Side-chain substitutions in a minibinder for Legionella secretion system protein D

The target was Legionella secretion system protein D from Flavobacteriales, possibly a single domain of it. Its binding site spanned several strands, the neighbouring loops and a helix, forming a largely hydrophobic surface with charged edges.

Target sequence: MKYNMETQINDEFRDLKDELKKLNIEVLKIEKIGNGNMDFHEVFYKSPRFEEVKSVYVHLEKIDELIERFKEAYQ

Starting minibinder, 85 residues: SKELANMSIEEKKEFFSNLFKLVMTEPEKVKKLVEAAIEALKKATPDQRFAIYQQLTIVKIILEKNAKSKIQKEILKELEKVFSQ

All structures and binding effects described here were inferred by computation, and none was measured. The binder's fourth helix supplied most of the interface, helped by Lys12, Phe16 and Phe20 on its second. Each variant was made from the template, meaning the best design up to that point, and compared with it.

N66G, in the fourth helix, left predicted binding about the same. Binder Asn66 had hydrogen-bonded to target Asn37, whereas glycine made no lasting contact. That bond appeared dispensable, and the template was unchanged.

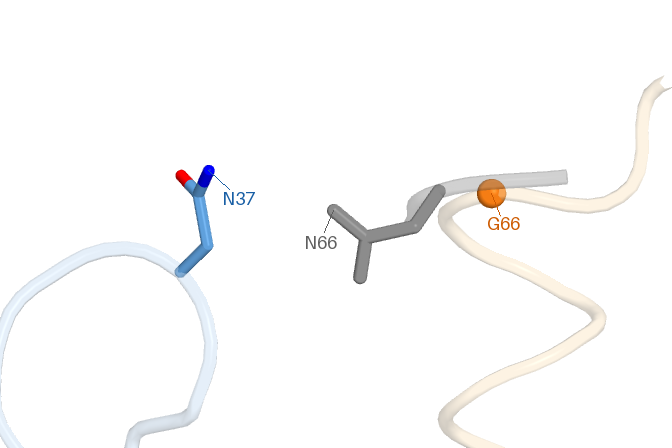
N66G beside target Asn37, with the old side chain in gray, the new residue in orange and the target in blue. In every panel, a dashed line is a polar contact in that particular model; a bond that most other predictions lack is treated as absent in the text.

K2M, in the first helix, ranked level with the template. Binder Lys2 had been near the similarly charged target Lys54. Methionine removed that possible repulsion but found no steady partner.

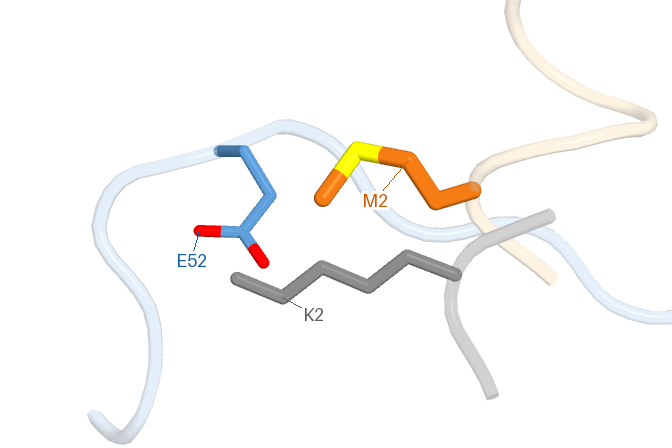
K2M with target Glu52, the old binder overlaid on the new pose.

I9R, in the second helix, made little difference to the prediction. The binder exchanged hydrophobic packing against target Ile33 for a salt bridge to Glu31, apparently an even trade.

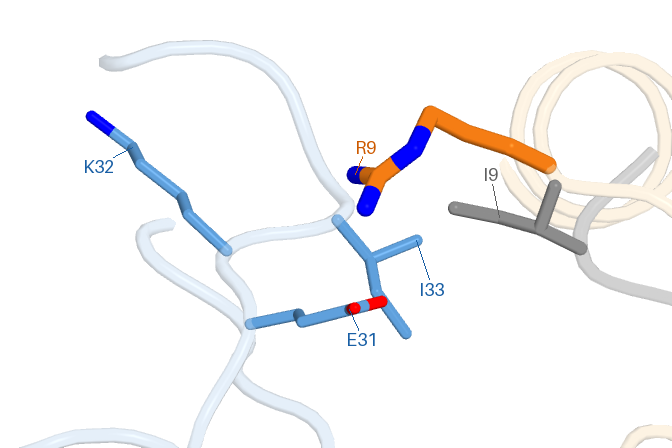
I9R with target Glu31, Lys32 and Ile33.

K12D was predicted to weaken binding. Binder Lys12, in the second helix, had formed a salt bridge with target Glu42, and the variant could not be placed reliably on the target. Aspartate probably turned an attraction into a repulsion, and lysine stayed.

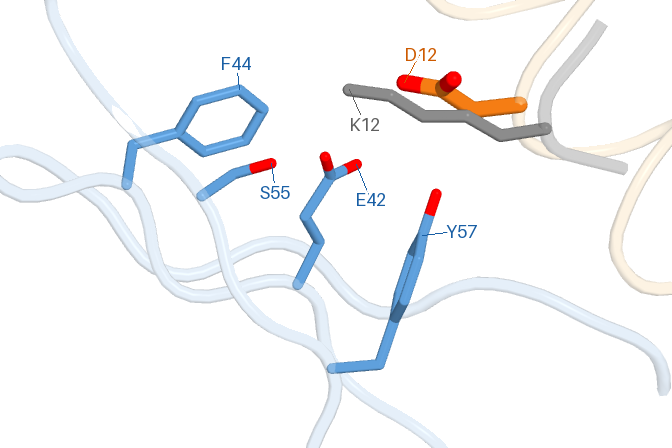
K12D with target Glu42, Phe44, Ser55 and Tyr57.

K2Y came out even in the prediction. Like methionine, tyrosine removed the positive charge near target Lys54 without settling into a contact, suggesting that this position contributed little.

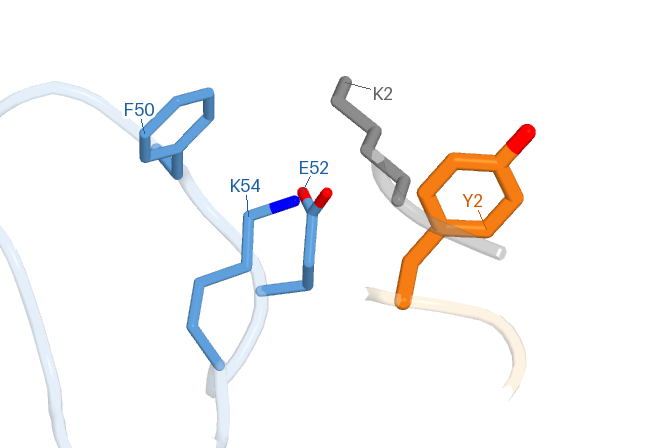
K2Y with target Phe50, Glu52 and Lys54.

D47L, early in the fourth helix, was predicted to strengthen binding and became the template. Binder Asp47 had paired with target Arg49, while leucine rested against target Tyr74. Binder Phe50 also gained contact with target Leu66. Beside an aromatic ring, nonpolar packing seemed worth more than the salt bridge.

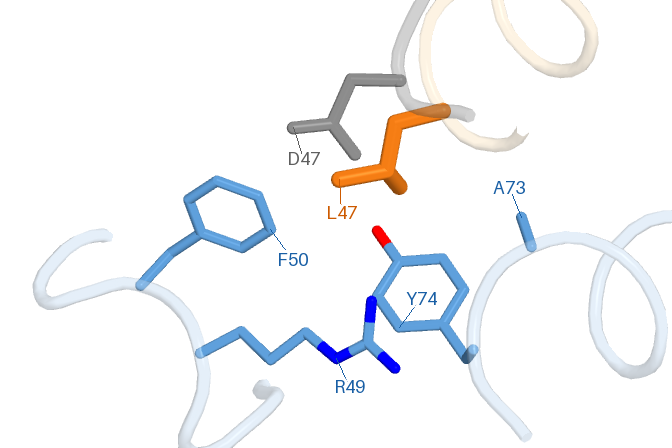
D47L with target Arg49, Phe50, Ala73 and Tyr74.

Q54N ranked better and was carried forward. In the middle of the fourth helix, binder Gln54 had touched target Val56 and hydrogen-bonded to the backbone of target Tyr57. Asparagine, one carbon shorter, kept only the Val56 contact in this model, and binder Ile9 came away from target Ile33. These losses did not explain the gain, though a shorter side chain may have fitted more easily against the strand.

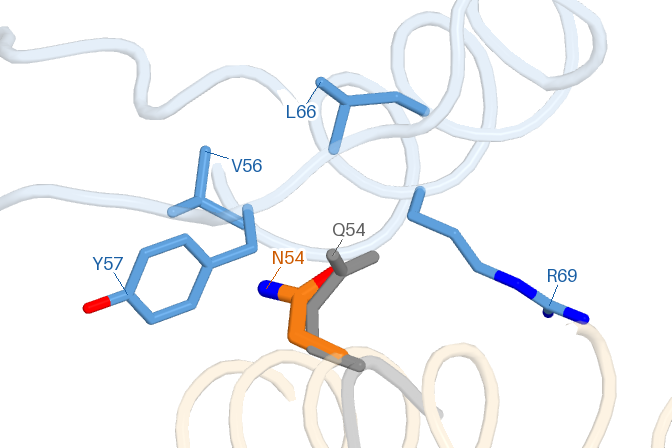
Q54N with target Val56, Tyr57, Leu66 and Arg69.

P46L with N54I came out far behind in the prediction. Binder Pro46 had only grazed target Glu72 and Ala73, while Asn54 had sat against target Val56. The variant yielded no trustworthy bound arrangement, and the effects of the two substitutions could not be separated.

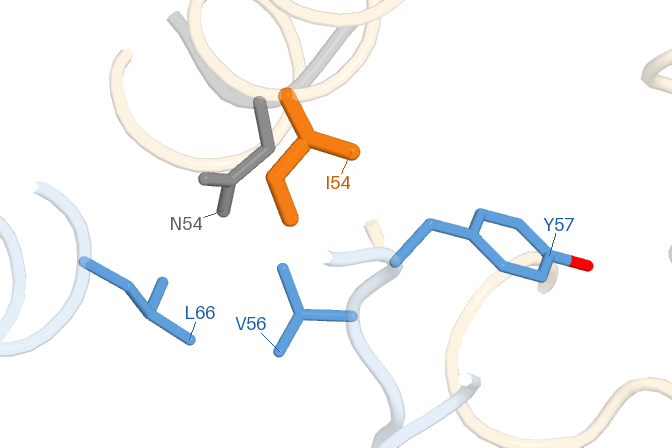
N54I with target Val56, Tyr57 and Leu66, the variant overlaid on the earlier design's pose.

I9K with K60R came out ahead in the prediction, and both entered the template. Binder position 9 merely brushed target Glu31 before and after. In the fourth helix, Arg60 remained near the positive target Lys62, but now packed against it and formed a salt bridge with Glu65, a pairing that Lys60 had shown in the starting design. Binder Phe83 also reached Glu65, while some packing against target Phe40, His59 and Lys62 was lost elsewhere. Arginine's longer reach offered a plausible explanation, but neither substitution was tested alone. In this template, binder Asn54 also hydrogen-bonded to the backbone of target Tyr57.

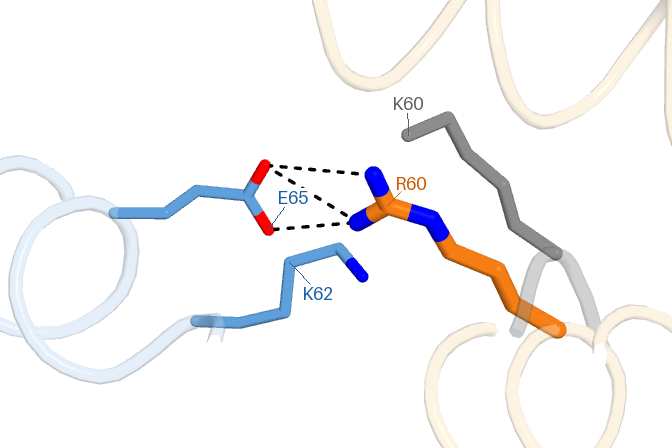
K60R with target Lys62 and Glu65.

N54D combined with I58F ranked worse. Aspartate preserved asparagine's contacts, and phenylalanine, one helical turn along, touched target Phe40 as well as Tyr57. However, binder Phe16 lost Phe40, and contacts with target Asn37 and Glu65 also dropped away. Either burying a charge or crowding in a ring could have been responsible.

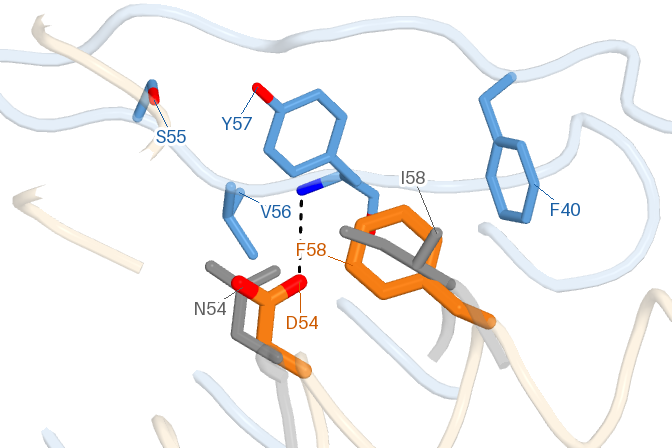
N54D and I58F with target Phe40, Ser55, Val56 and Tyr57.

S1Q had no appreciable effect on predicted binding. At the binder's very tip, serine had scarcely reached target Ser55, and glutamine held no consistent contact.

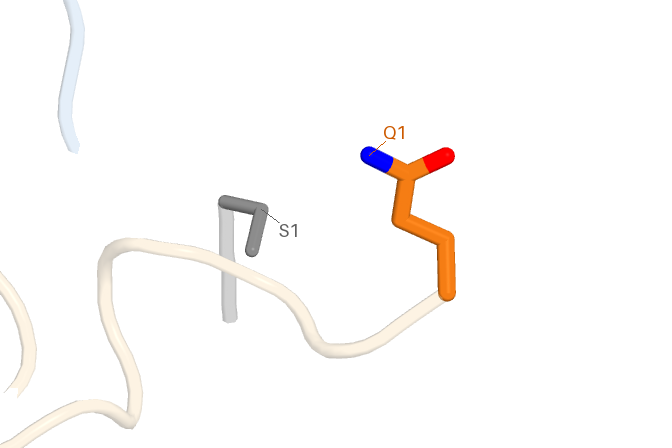
S1Q, the old binder overlaid on the new pose, with no target residue near enough to draw.

N54Y was predicted to weaken binding greatly. Tyrosine retained the Val56 contact and backbone hydrogen bond, and added packing against target Tyr57. Meanwhile, binder Ile58 lost Tyr57 and binder Phe50 lost target Tyr74. The large ring may have disturbed how the helix sat, despite some new contacts elsewhere.

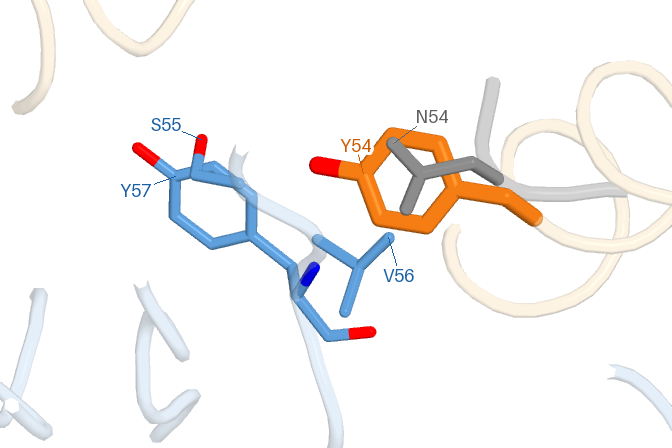
N54Y with target Ser55, Val56 and Tyr57.

P46W fell behind the template in the prediction. Tryptophan lay against target Glu72, which proline had only skimmed, and the binder gained packing elsewhere, so the contacts did not account for the result. Proline often suits the beginning of a helix, and its value here may have been structural.

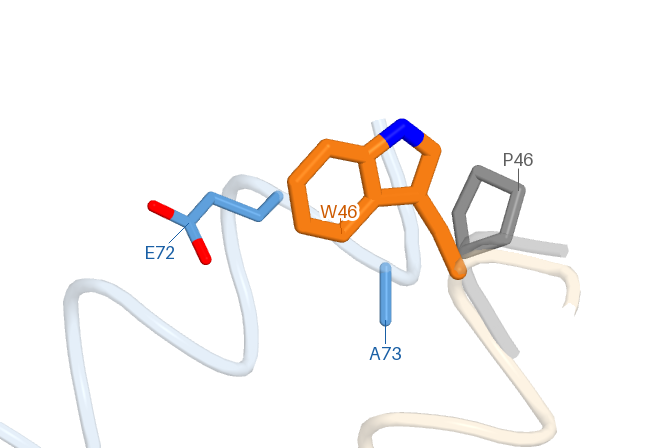
P46W with target Glu72 and Ala73.

A5H together with N54I ranked far worse. In the binder's first helix, Ala5 had lightly touched target Glu42 and Phe44, and histidine found no stable contact. Isoleucine stayed against target Val56, but its side chain could not form the backbone hydrogen bond. Binder Leu47 and Phe50 both lost target Tyr74. Suspicion fell on N54I, common to two poorly ranked variants, although it was never isolated.

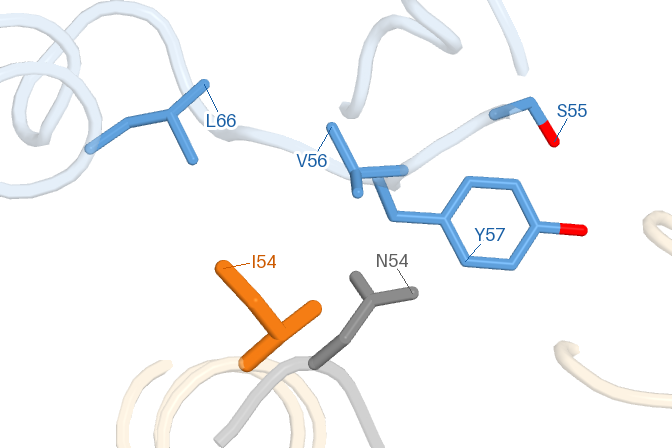
N54I with target Ser55, Val56, Tyr57 and Leu66.

K12R with L47H was predicted to weaken binding substantially. Binder Arg12 kept the salt bridge to target Glu42 and added packing there and on Phe44. His47 still met target Phe50 and Tyr74 but exchanged Ala73 for Arg49, and the binder's own Phe50 lost Tyr74. The more polar histidine may have suited this hydrophobic patch poorly, though arginine could have contributed too.

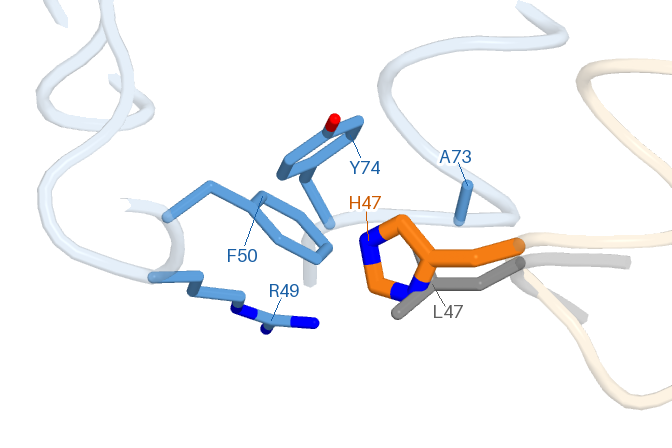
L47H with target Arg49, Phe50, Ala73 and Tyr74.

N54V, on its own, came out far behind in the prediction. Asparagine had engaged target Val56 and the Tyr57 backbone, but with valine no dependable placement emerged. Like isoleucine, valine branches close to the backbone and lacks a polar group, probably a poor match for a helix facing this strand.

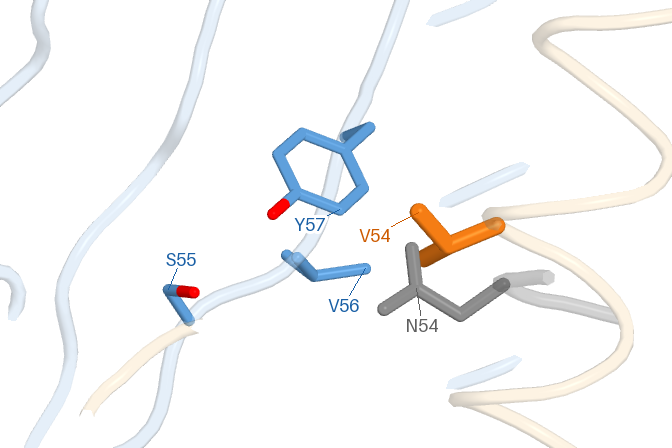
N54V with target Ser55, Val56 and Tyr57, the variant overlaid on the earlier design's pose.

E64I, late in the fourth helix, ranked about the same as the template and was not kept. The salt bridge to target Lys62 disappeared, as did binder Arg60's packing on that residue, and isoleucine supplied no replacement. Those contacts appeared to add little.

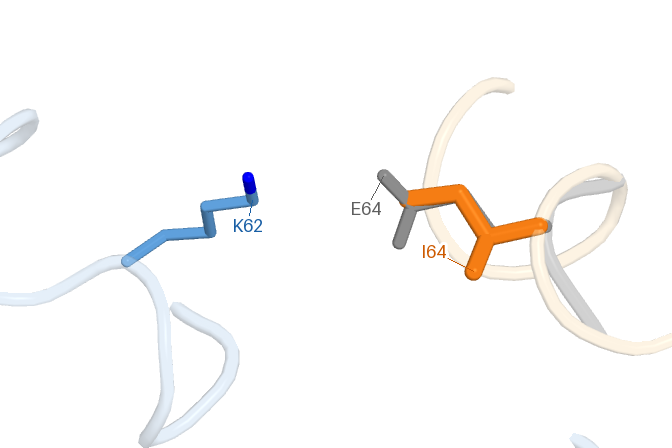
E64I with target Lys62.

N54Q paired with R60Y ranked much worse. Glutamine made the same contacts as asparagine. Binder Tyr60 packed against and hydrogen-bonded to target Lys62, but the salt bridge to Glu65 was gone, along with binder Phe83's contact there. Glutamine had already ranked below asparagine, and losing the charge pair may have added to the cost.

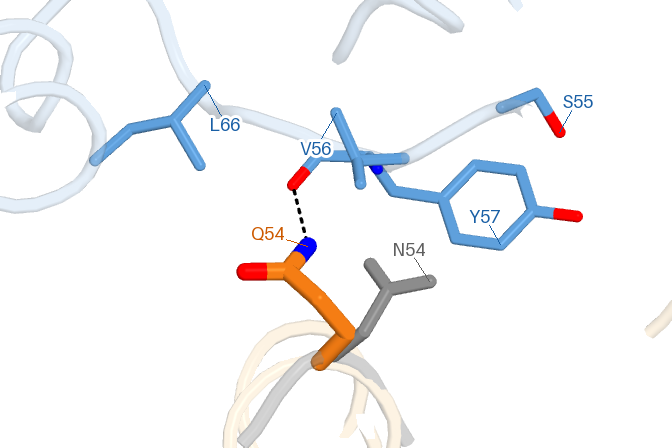
N54Q with target Ser55, Val56, Tyr57 and Leu66.

T57Y was predicted to weaken binding sharply. Binder Thr57, in the fourth helix, had rested on target Tyr57. The new ring reached target Phe40, Val58 and Lys62 and hydrogen-bonded to the His59 backbone. However, binder Phe50 lost target Val56 and Leu66, and Asn54 lost its hydrogen bond, suggesting that the added bulk displaced more valuable contacts.

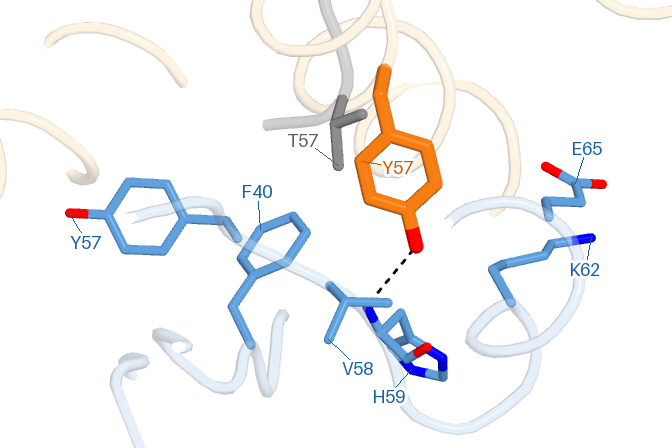
T57Y with target Phe40, Tyr57, Val58, His59, Lys62 and Glu65.

The best design overall carried I9K, D47L, Q54N and K60R, and came out far ahead of the start in the prediction, with a confidently modelled interface.

Final sequence: SKELANMSKEEKKEFFSNLFKLVMTEPEKVKKLVEAAIEALKKATPLQRFAIYNQLTIVRIILEKNAKSKIQKEILKELEKVFSQ

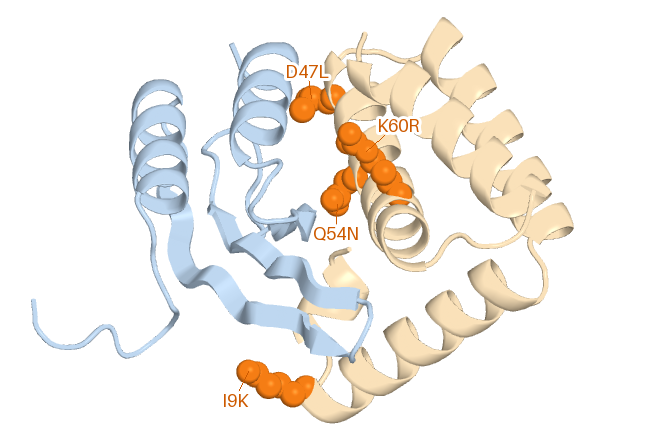
The final complex, with the target in pale blue, the binder in pale orange and side chains that differ from the start as orange spheres.

For this target, the predictions favored a closely fitted hydrophobic face. Binder Leu47 and Phe50 covered the patch around target Ala73 and Tyr74, with Phe50 extending to Val56, Leu66 and Phe70. Binder Phe16, Phe20, Ile58, Ile61 and Ile62 covered the region around target Met38, Phe40 and Tyr57, although most of these were never varied. At binder position 54, the small, neutral, polar asparagine was preferred. The favored design also had positive side chains at binder positions 12 and 60, facing target Glu42 and Glu65, though the evidence for 60 came only from paired substitutions.

Binder positions 1, 2, 9, 64 and 66 tolerated the changes tried. The predictions argued against a negative charge at 12, tryptophan at 46, bulky or branched side chains at 54 and a large ring at 57, even where the larger residue made new contacts.